Designing a minibinder against a Sphingomonas GAF domain protein

The target was a GAF domain-containing protein from Sphingomonas.

Target sequence: MPHHDIPGRHERLAQAIGLLDSASGRDDATAILRDHARAIADADGITVVLREGMEVFYAAEDAISPLWTGQRFPVERCISGLAIMAGEPILIPDIRNDPRVPLNAYLATFVASMAAFPIGRTAALGAYWRQSGAVDLEAVGLMTRLAAAAARIFDPSAPPARKAG

Starting binder sequence: GIRELIRKMKRILSKPEGEYSREELERVFREYLEFVKTVESFDDIPPEERELYKELHSLHLEFLERRERMERQ

The predicted pose of the binder on its target:
């Protein structure tokens, strides 16, 4: 099948937002993010990360090889946790050059660059690329909008946590 | 240390895919995983070795691709 009719990233985002608007809870929203976010980010992997007190839980992923689904980390010792605490996206153009990165967890994976997007104060989306410098402004914008749409479900009592870069 | 591991990984990657075994690939892959467990943060890397860690990780990415192709066979 030719790629002529494959939905673009903006159309995929609109579809995912529509599904999130009708989602029946956190499990449903997690599955929607798992199934749609990677194509929207044009990434080699994505994670859905849930805050559980002073830890985060990697609840789901869609990636070219395994990341951290099923594992827990202190909120201050992972990039997704730092994004939740900061209330704004964190972009890492090269995981091998950033002191915030828990290298032992990342060097075992394909990840060379990444971004984390807070979903309110209780969750995060991670997007991961196997090449350094692969994080682009379009991906950041689309994923920020996706995270904002998801926040209604994951953090329904909090205002949107958006800041201009 | 890191230079010996880089040399082992490069030796495998320099061969055509039919000229090394799955067991050989997996053994070097496990050595890589054990090595990187000791590196908790960027600040743990001596400045003179930072480019070596980037090279090592890039070789690991090639190993992941080789492993995937062998699994599809």
């Amino acid at each position: 099948m030719p790629h002529h009719d494959i939905p673009g990233r903006h159309e995929r985002l609109a579809q995912a937002i529509g599904l999130l608007d009708s989602a029946s809870g956190r499990d449903d929203a997690t599955a929607i993010l798992r199934d749609h976010a990677r194509a929207i980010a044009d990434a080699d992997g994505i994670t859905v990360v849930l805050r559980e007190g002073m830890e985060v839980f990697y609840a789901a992923e869609d990636a070219i090889s395994p990341l951290w689904t099923g594992q827990r980390f202190p909120v201050e010792r992972c990039i997704s946790g730092l994004a939740i605490m900061a209330g704004e996206p964190i972009l890492i153009p090269d995981i091998r050059n950033d002191p915030r990165v828990p290298l032992n967890a990342y060097l075992a994976t394909f990840v060379a660059s990444m971004a984390a997007f807070p979903i309110g104060r209780t969750a995060a989306l991670g997007a991961y690329w196997r090449q350094s410098g692969a994080v682009d402004l379009e991906a950041v914008g689309l994923m920020t909008r996706l995270a904002a749409a998801a926040a209604r479900i994951f953090d329904p009592s909090a205002p949107p946590a958006r800041k201009a870069g | 240390g890191i230079r010996e591991l880089i040399r082992k990984m490069k030796r495998i990657l320099s061969k055509p895919e039919g000229e090394y075994s799955r067991e050989e690939l997996e053994r070097v892959f496990r050595e890589y995983l054990e090595f990187v467990k000791t590196v908790e943060s960027f600040d743990d890397i001596p400045p003179e070795e930072r480019e070596l860690y980037k090279e090592l990780h890039s070789l690991h990415l090639e190993f992941l691709e080789r492993r995937e192709r062998m699994e599809r066979q």

Every structure and every effect on binding described here came from computation, and none was measured.

Round 1 changed the binder's histidine 57 to tyrosine, which underperformed the starting design in silico by a wide margin. From helix 3, His57 had rested against the target's Arg96 and Leu107 and hydrogen bonded to its Thr109 backbone. Tyrosine gave no reliable binding pose, perhaps because the larger ring could not fit while keeping that bond.

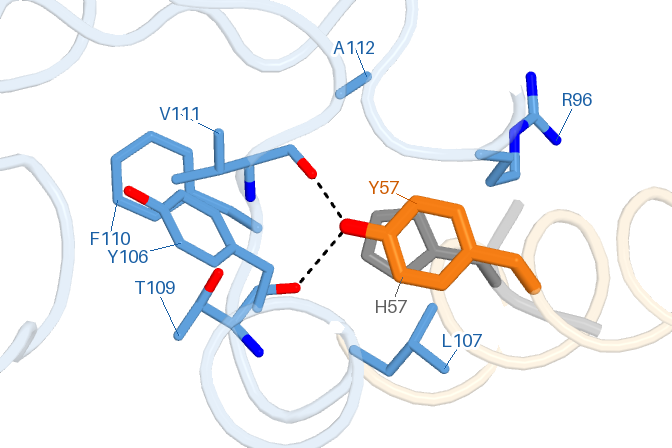
Histidine 57 to tyrosine near the target's Arg96, Leu107 and Thr109, with the old side chain gray, the new one orange and target residues blue. Throughout, dashed lines are the polar contacts of just the one model drawn; the description keeps to bonds found in a majority of the models.

In round 2, leucine 64 to proline underperformed in silico. Leucine's contact with the target's Phe110 disappeared, and the binder's His60 let go of target Ala108. Proline lacks a backbone NH, so it probably distorted helix 3 as well as removing a hydrophobic contact.

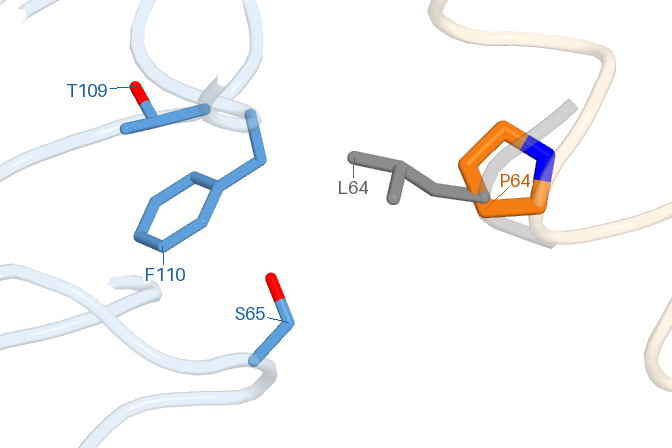
Leucine 64 to proline near the target's Ser65, Thr109 and Phe110.

Round 3, serine 58 to aspartate, tied with the running best, still the starting design. A salt bridge replaced serine's hydrogen bond to the target's Arg96, and the binder's His57 gained a hydrogen bond to that arginine. The cost of stripping water from the charges may have cancelled any benefit.

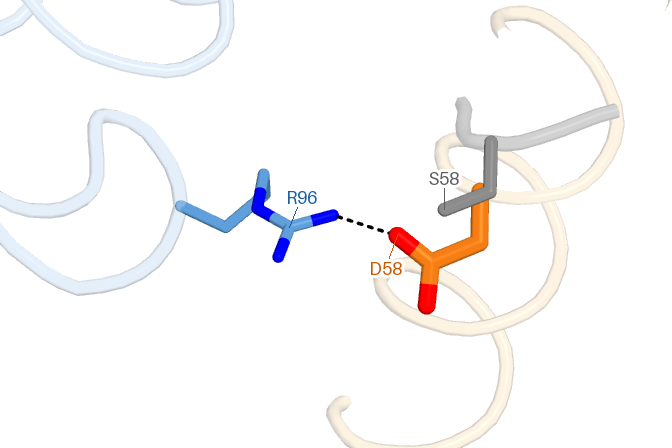
Serine 58 to aspartate beside the target's Arg96.

Serine 58 to glutamine, in round 4, also came out level. Glutamine only grazed the target's Arg96, and the binder's Val39 lost touch with target Leu107. The hydrogen bond from position 58 therefore seemed dispensable.

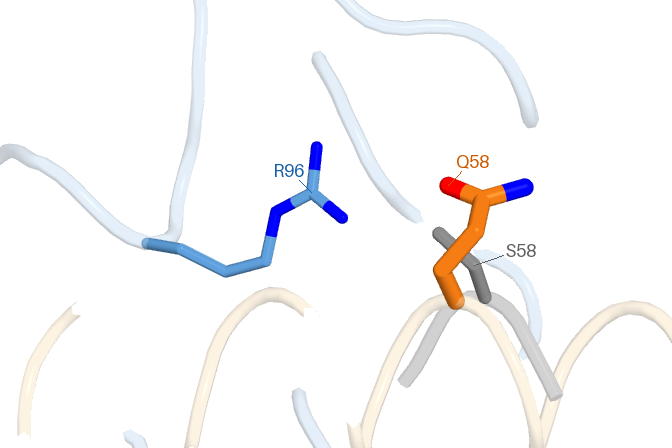
Serine 58 to glutamine beside the target's Arg96.

Round 5 changed valine 36 to serine and underperformed in silico. This helix 2 position still touched the target's Leu107, and the binder even gained contacts, from Glu40 to target Asn104 and from His60 to the target's Leu107 backbone. A small hydroxyl was probably a poorer cover for leucine than valine's methyl groups.

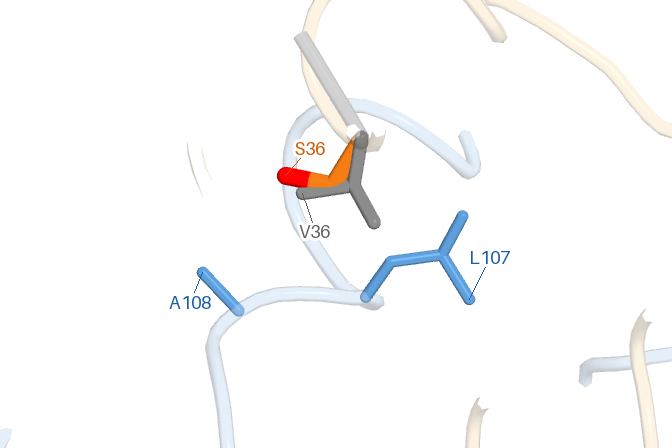
Valine 36 to serine near the target's Leu107 and Ala108.

Round 6 combined lysine 37 to isoleucine, aspartate 43 to valine, isoleucine 45 to valine and lysine 54 to methionine, and it heavily underperformed in silico. No dependable pose emerged. The first three positions had only skimmed the target, whereas Lys54 had lain against its Arg96 and hydrogen bonded to Arg96 and Asn97. That made methionine a suspect, though the mutation was never tested alone.

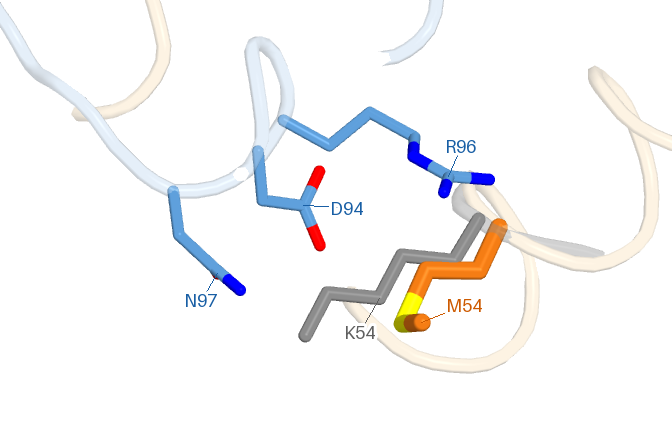
Lysine 54 to methionine near the target's Asp94, Arg96 and Asn97.

In round 7, histidine 57 to asparagine underperformed badly in silico, again leaving the pose uncertain. Asparagine can hydrogen bond but has no ring to lay against the target's Arg96 and Leu107. Together with the tyrosine result, this suggested that the site needed both histidine's shape and its polarity.

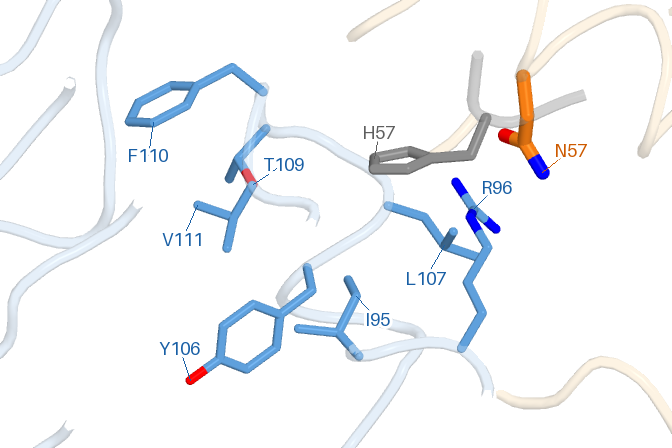
Histidine 57 to asparagine near the target's Arg96, Leu107 and Thr109.

Tyrosine 32 to arginine, in round 8, underperformed sharply in silico. From helix 2, tyrosine had both covered the target's Leu107 and hydrogen bonded to its backbone. Arginine yielded no credible pose, plausibly because a flexible, charged chain could not do both jobs.

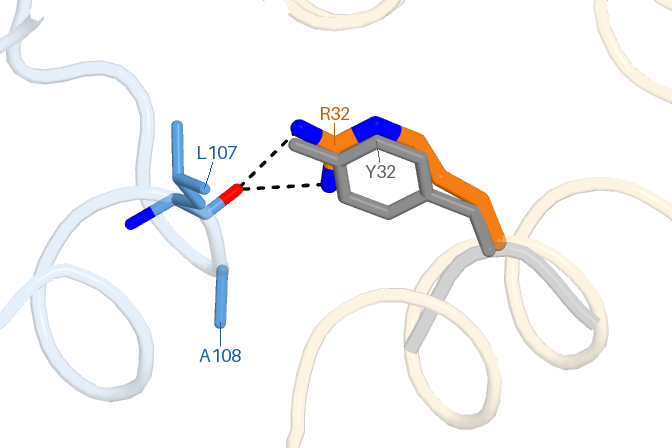
Tyrosine 32 to arginine near the target's Leu107 and Ala108.

Round 9 brought aspartate 43 to leucine, histidine 57 to leucine, histidine 60 to arginine and leucine 64 to histidine, and the set greatly underperformed in silico. The binder had no well-defined pose. Both original histidines had hydrogen bonded to the backbone of the target's Ala108 to Phe110 loop, which Leu64 also touched. Losing His57 could have been enough, but the effects were not separable.

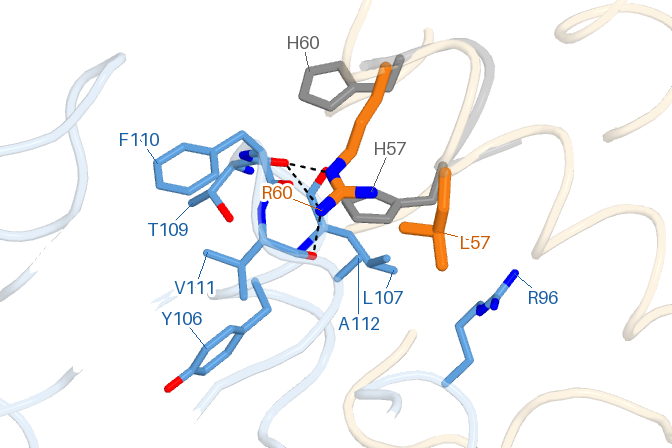
Histidine 60 to arginine and histidine 57 to leucine near the target's Arg96, Leu107, Thr109 and Phe110.

Round 10, valine 36 to isoleucine, matched the running best. The extra carbon reached the target's Ala108 as well as Leu107, and the binder's Lys37 backbone bonded to target Asn104. In exchange, the binder's Val39 and His60 lost their links to target Leu107 and Thr109, respectively. Either branched hydrophobe seemed adequate.

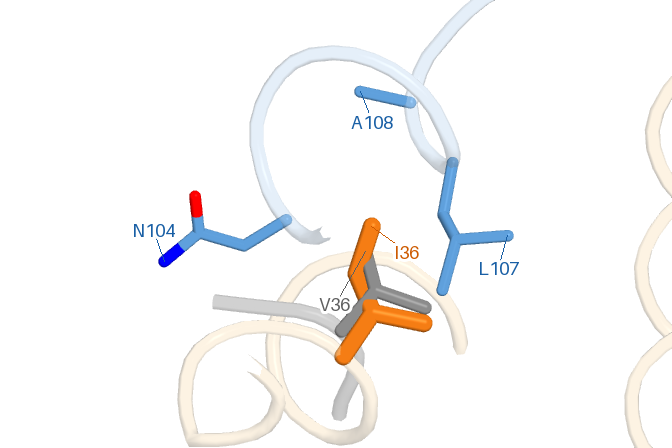
Valine 36 to isoleucine near the target's Asn104, Leu107 and Ala108.

In round 11, phenylalanine 42 to valine outperformed the starting design in silico by a large margin and became the running best. Phenylalanine, in the loop between helices 2 and 3, had touched the target's Arg96, Asn97 and Asp98. Valine kept the first two and traded Asp98 for Pro99. The binder's Ser41 gained a hydrogen bond to the Pro99 backbone, although its His60 lost the one to target Thr109. The smaller side chain probably let the loop settle closer.

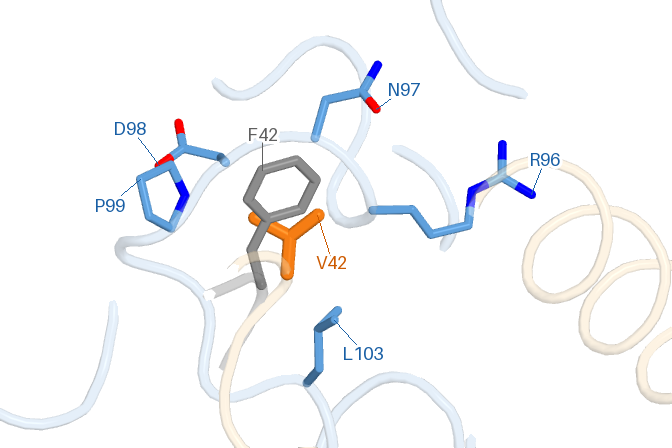
Phenylalanine 42 to valine near the target's Arg96, Asn97, Asp98 and Pro99.

Round 12 changed phenylalanine 29 to methionine, which outperformed the running best in silico and was kept. Neither side chain made lasting contact with the target, though the binder's Val42 now reached target Asp98. The contacts hardly explained the gain, which may have come from repacking within the binder.

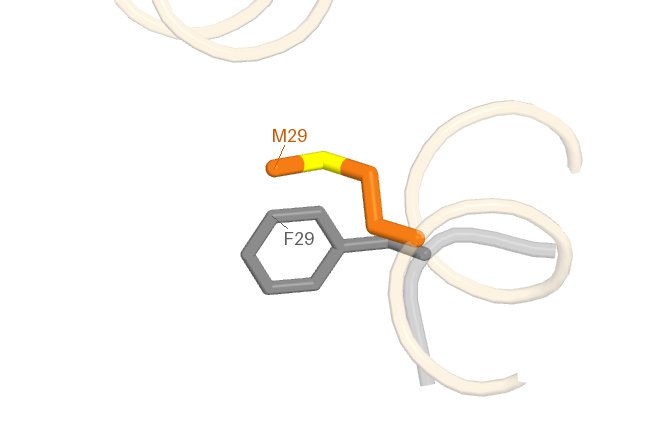
Phenylalanine 29 to methionine, with no target residue close enough to draw.

Histidine 60 to tyrosine made no real difference in round 13 and was not retained. A hydrogen bond to the target's Ala108 backbone gave way to packing against that residue, apparently an even exchange.

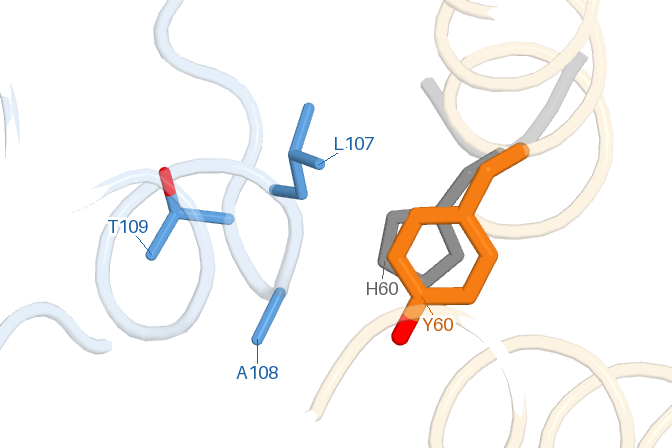
Histidine 60 to tyrosine near the target's Leu107, Ala108 and Thr109.

Round 14 combined leucine 13 to alanine, aspartate 43 to glutamate, histidine 60 to tyrosine and leucine 61 to isoleucine. It outperformed the running best in silico, and all four were carried forward. Ala13 lay away from the target, the longer Glu43 settled against target Pro99, Tyr60 leaned on Ala108, and Ile61 preserved the contact with Phe110. The binder also gained a hydrogen bond from His57 to target Arg96 and a salt bridge from Glu65 to target Arg130, while losing its Lys37 and Val42 contacts with target Asn104 and Asp98. Tyr60 had been neutral alone, and no single mutation could be credited.

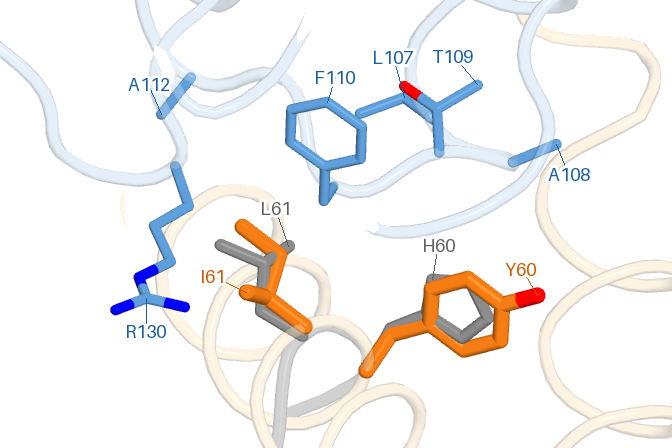
Histidine 60 to tyrosine and leucine 61 to isoleucine near the target's Ala108, Phe110 and Arg130.

Round 15, lysine 37 to serine, finished even with the new running best. Both side chains merely brushed the target's Asn104, so there was probably little to lose.

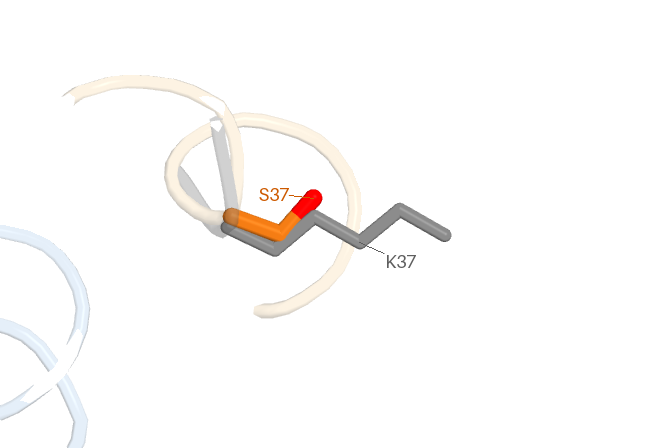
Lysine 37 to serine, with no target residue near enough to show.

In round 16, proline 16 to glycine had no appreciable effect. Neither residue engaged the target, and this binder loop seemed to tolerate the extra flexibility.

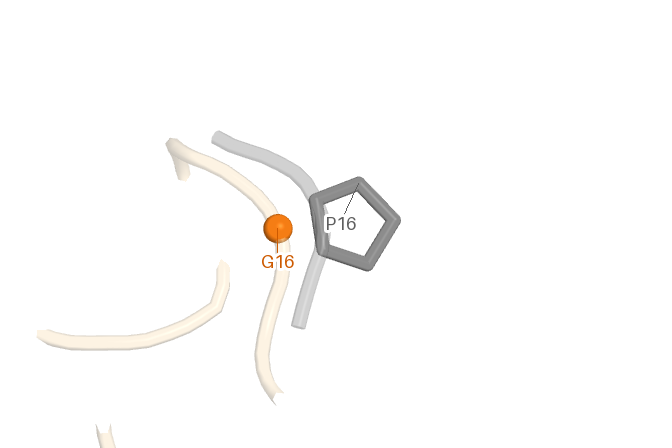
Proline 16 to glycine, with no target residue in drawing range.

Aspartate 44 to serine drew level in round 17. This loop position made no stable target contact either way. The binder's Ser41 lost its hydrogen bond to target Pro99, suggesting that this bond alone did not account for the gain in round 11.

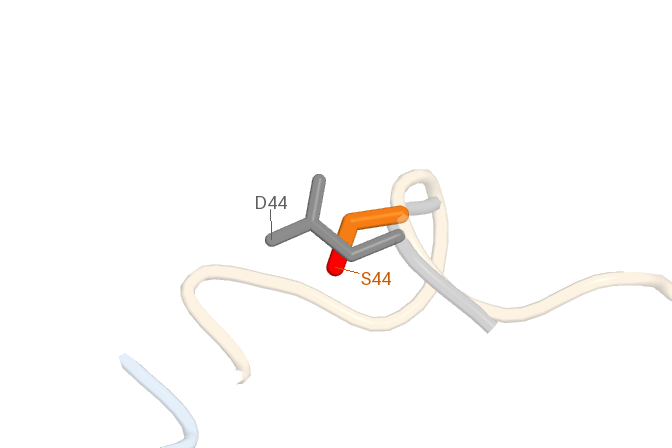
Aspartate 44 to serine, with no target residue close enough to appear.

Round 18 made valine 39 to leucine, lysine 54 to asparagine, tyrosine 60 to valine and glutamate 65 to aspartate, and it underperformed severely in silico. Leu39 kept the backbone hydrogen bond to the target's Asn104 but came off Leu103. Asn54 still touched target Arg96 but no longer bonded to Asn97, Val60 left target Ala108 and only grazed Leu107, and Asp65 lost the salt bridge to target Arg130. The binder's His57 also lost its bond to Arg96, while its Lys37 regained one to Asn104. Three side chains had become shorter, so lost reach was a plausible cause, though none was isolated.

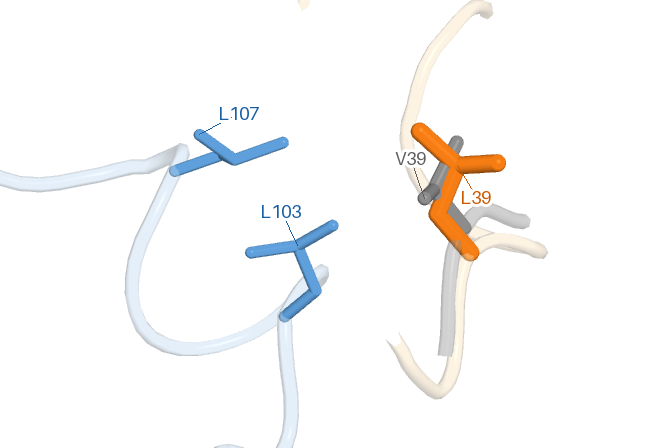
Valine 39 to leucine near the target's Leu103 and Leu107.

Round 19, glutamate 19 to serine, was on a par with the running best. Neither side chain at this loop position held on to the target, so the charge appeared unimportant there.

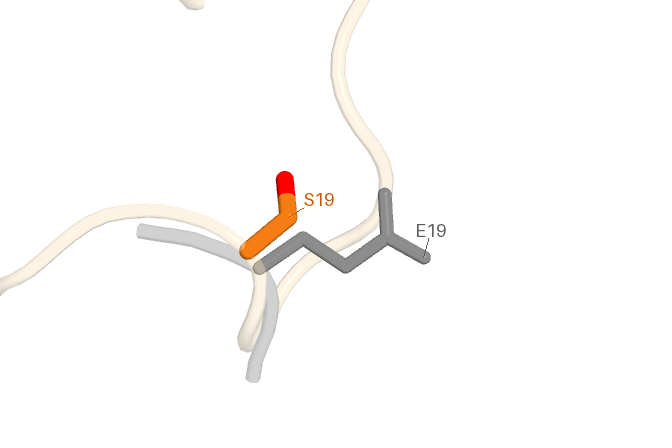
Glutamate 19 to serine, with no nearby target residue to draw.

The best design overall was the one from round 14, carrying Ala13, Met29, Val42, Glu43, Tyr60 and Ile61. It far outperformed the start in silico and had a confidently predicted interface.

Final binder sequence: GIRELIRKMKRIASKPEGEYSREELERVMREYLEFVKTVESVEDIPPEERELYKELHSLYIEFLERRERMERQ

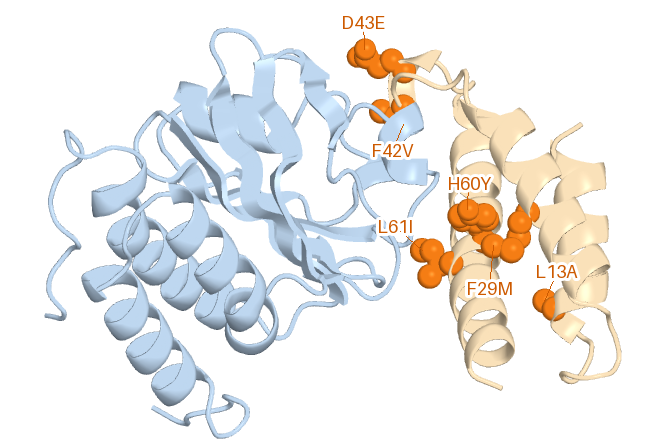
The final complex, with the target pale blue, the binder pale orange and side chains that differ from the start shown as orange spheres.

The predictions favored a binder that surrounded the target's Leu107 and Arg96. On the binder, that meant histidine at 57 and tyrosine at 32, each combining ring packing with a hydrogen bond to target backbone, plus valine or isoleucine at 36. In the loop, valine was much preferred to phenylalanine at 42, while the backbones of Val39 and Glu40 paired with target Asn104 and Leu103. Along helix 3, the favored design had Lys54 reaching target Asn97, a ring at 60 beside Ala108, aliphatic side chains at 61 and 64 against Phe110, and Glu65 opposite Arg130, although 54, 61 and 65 were only varied in combination. Methionine at 29 helped, apparently indirectly, and positions 16, 19, 37, 44 and 58 tolerated the single changes tried. The predictions argued against replacing His57, putting arginine at 32, serine at 36 or proline at 64, and shortening several contacting side chains at once.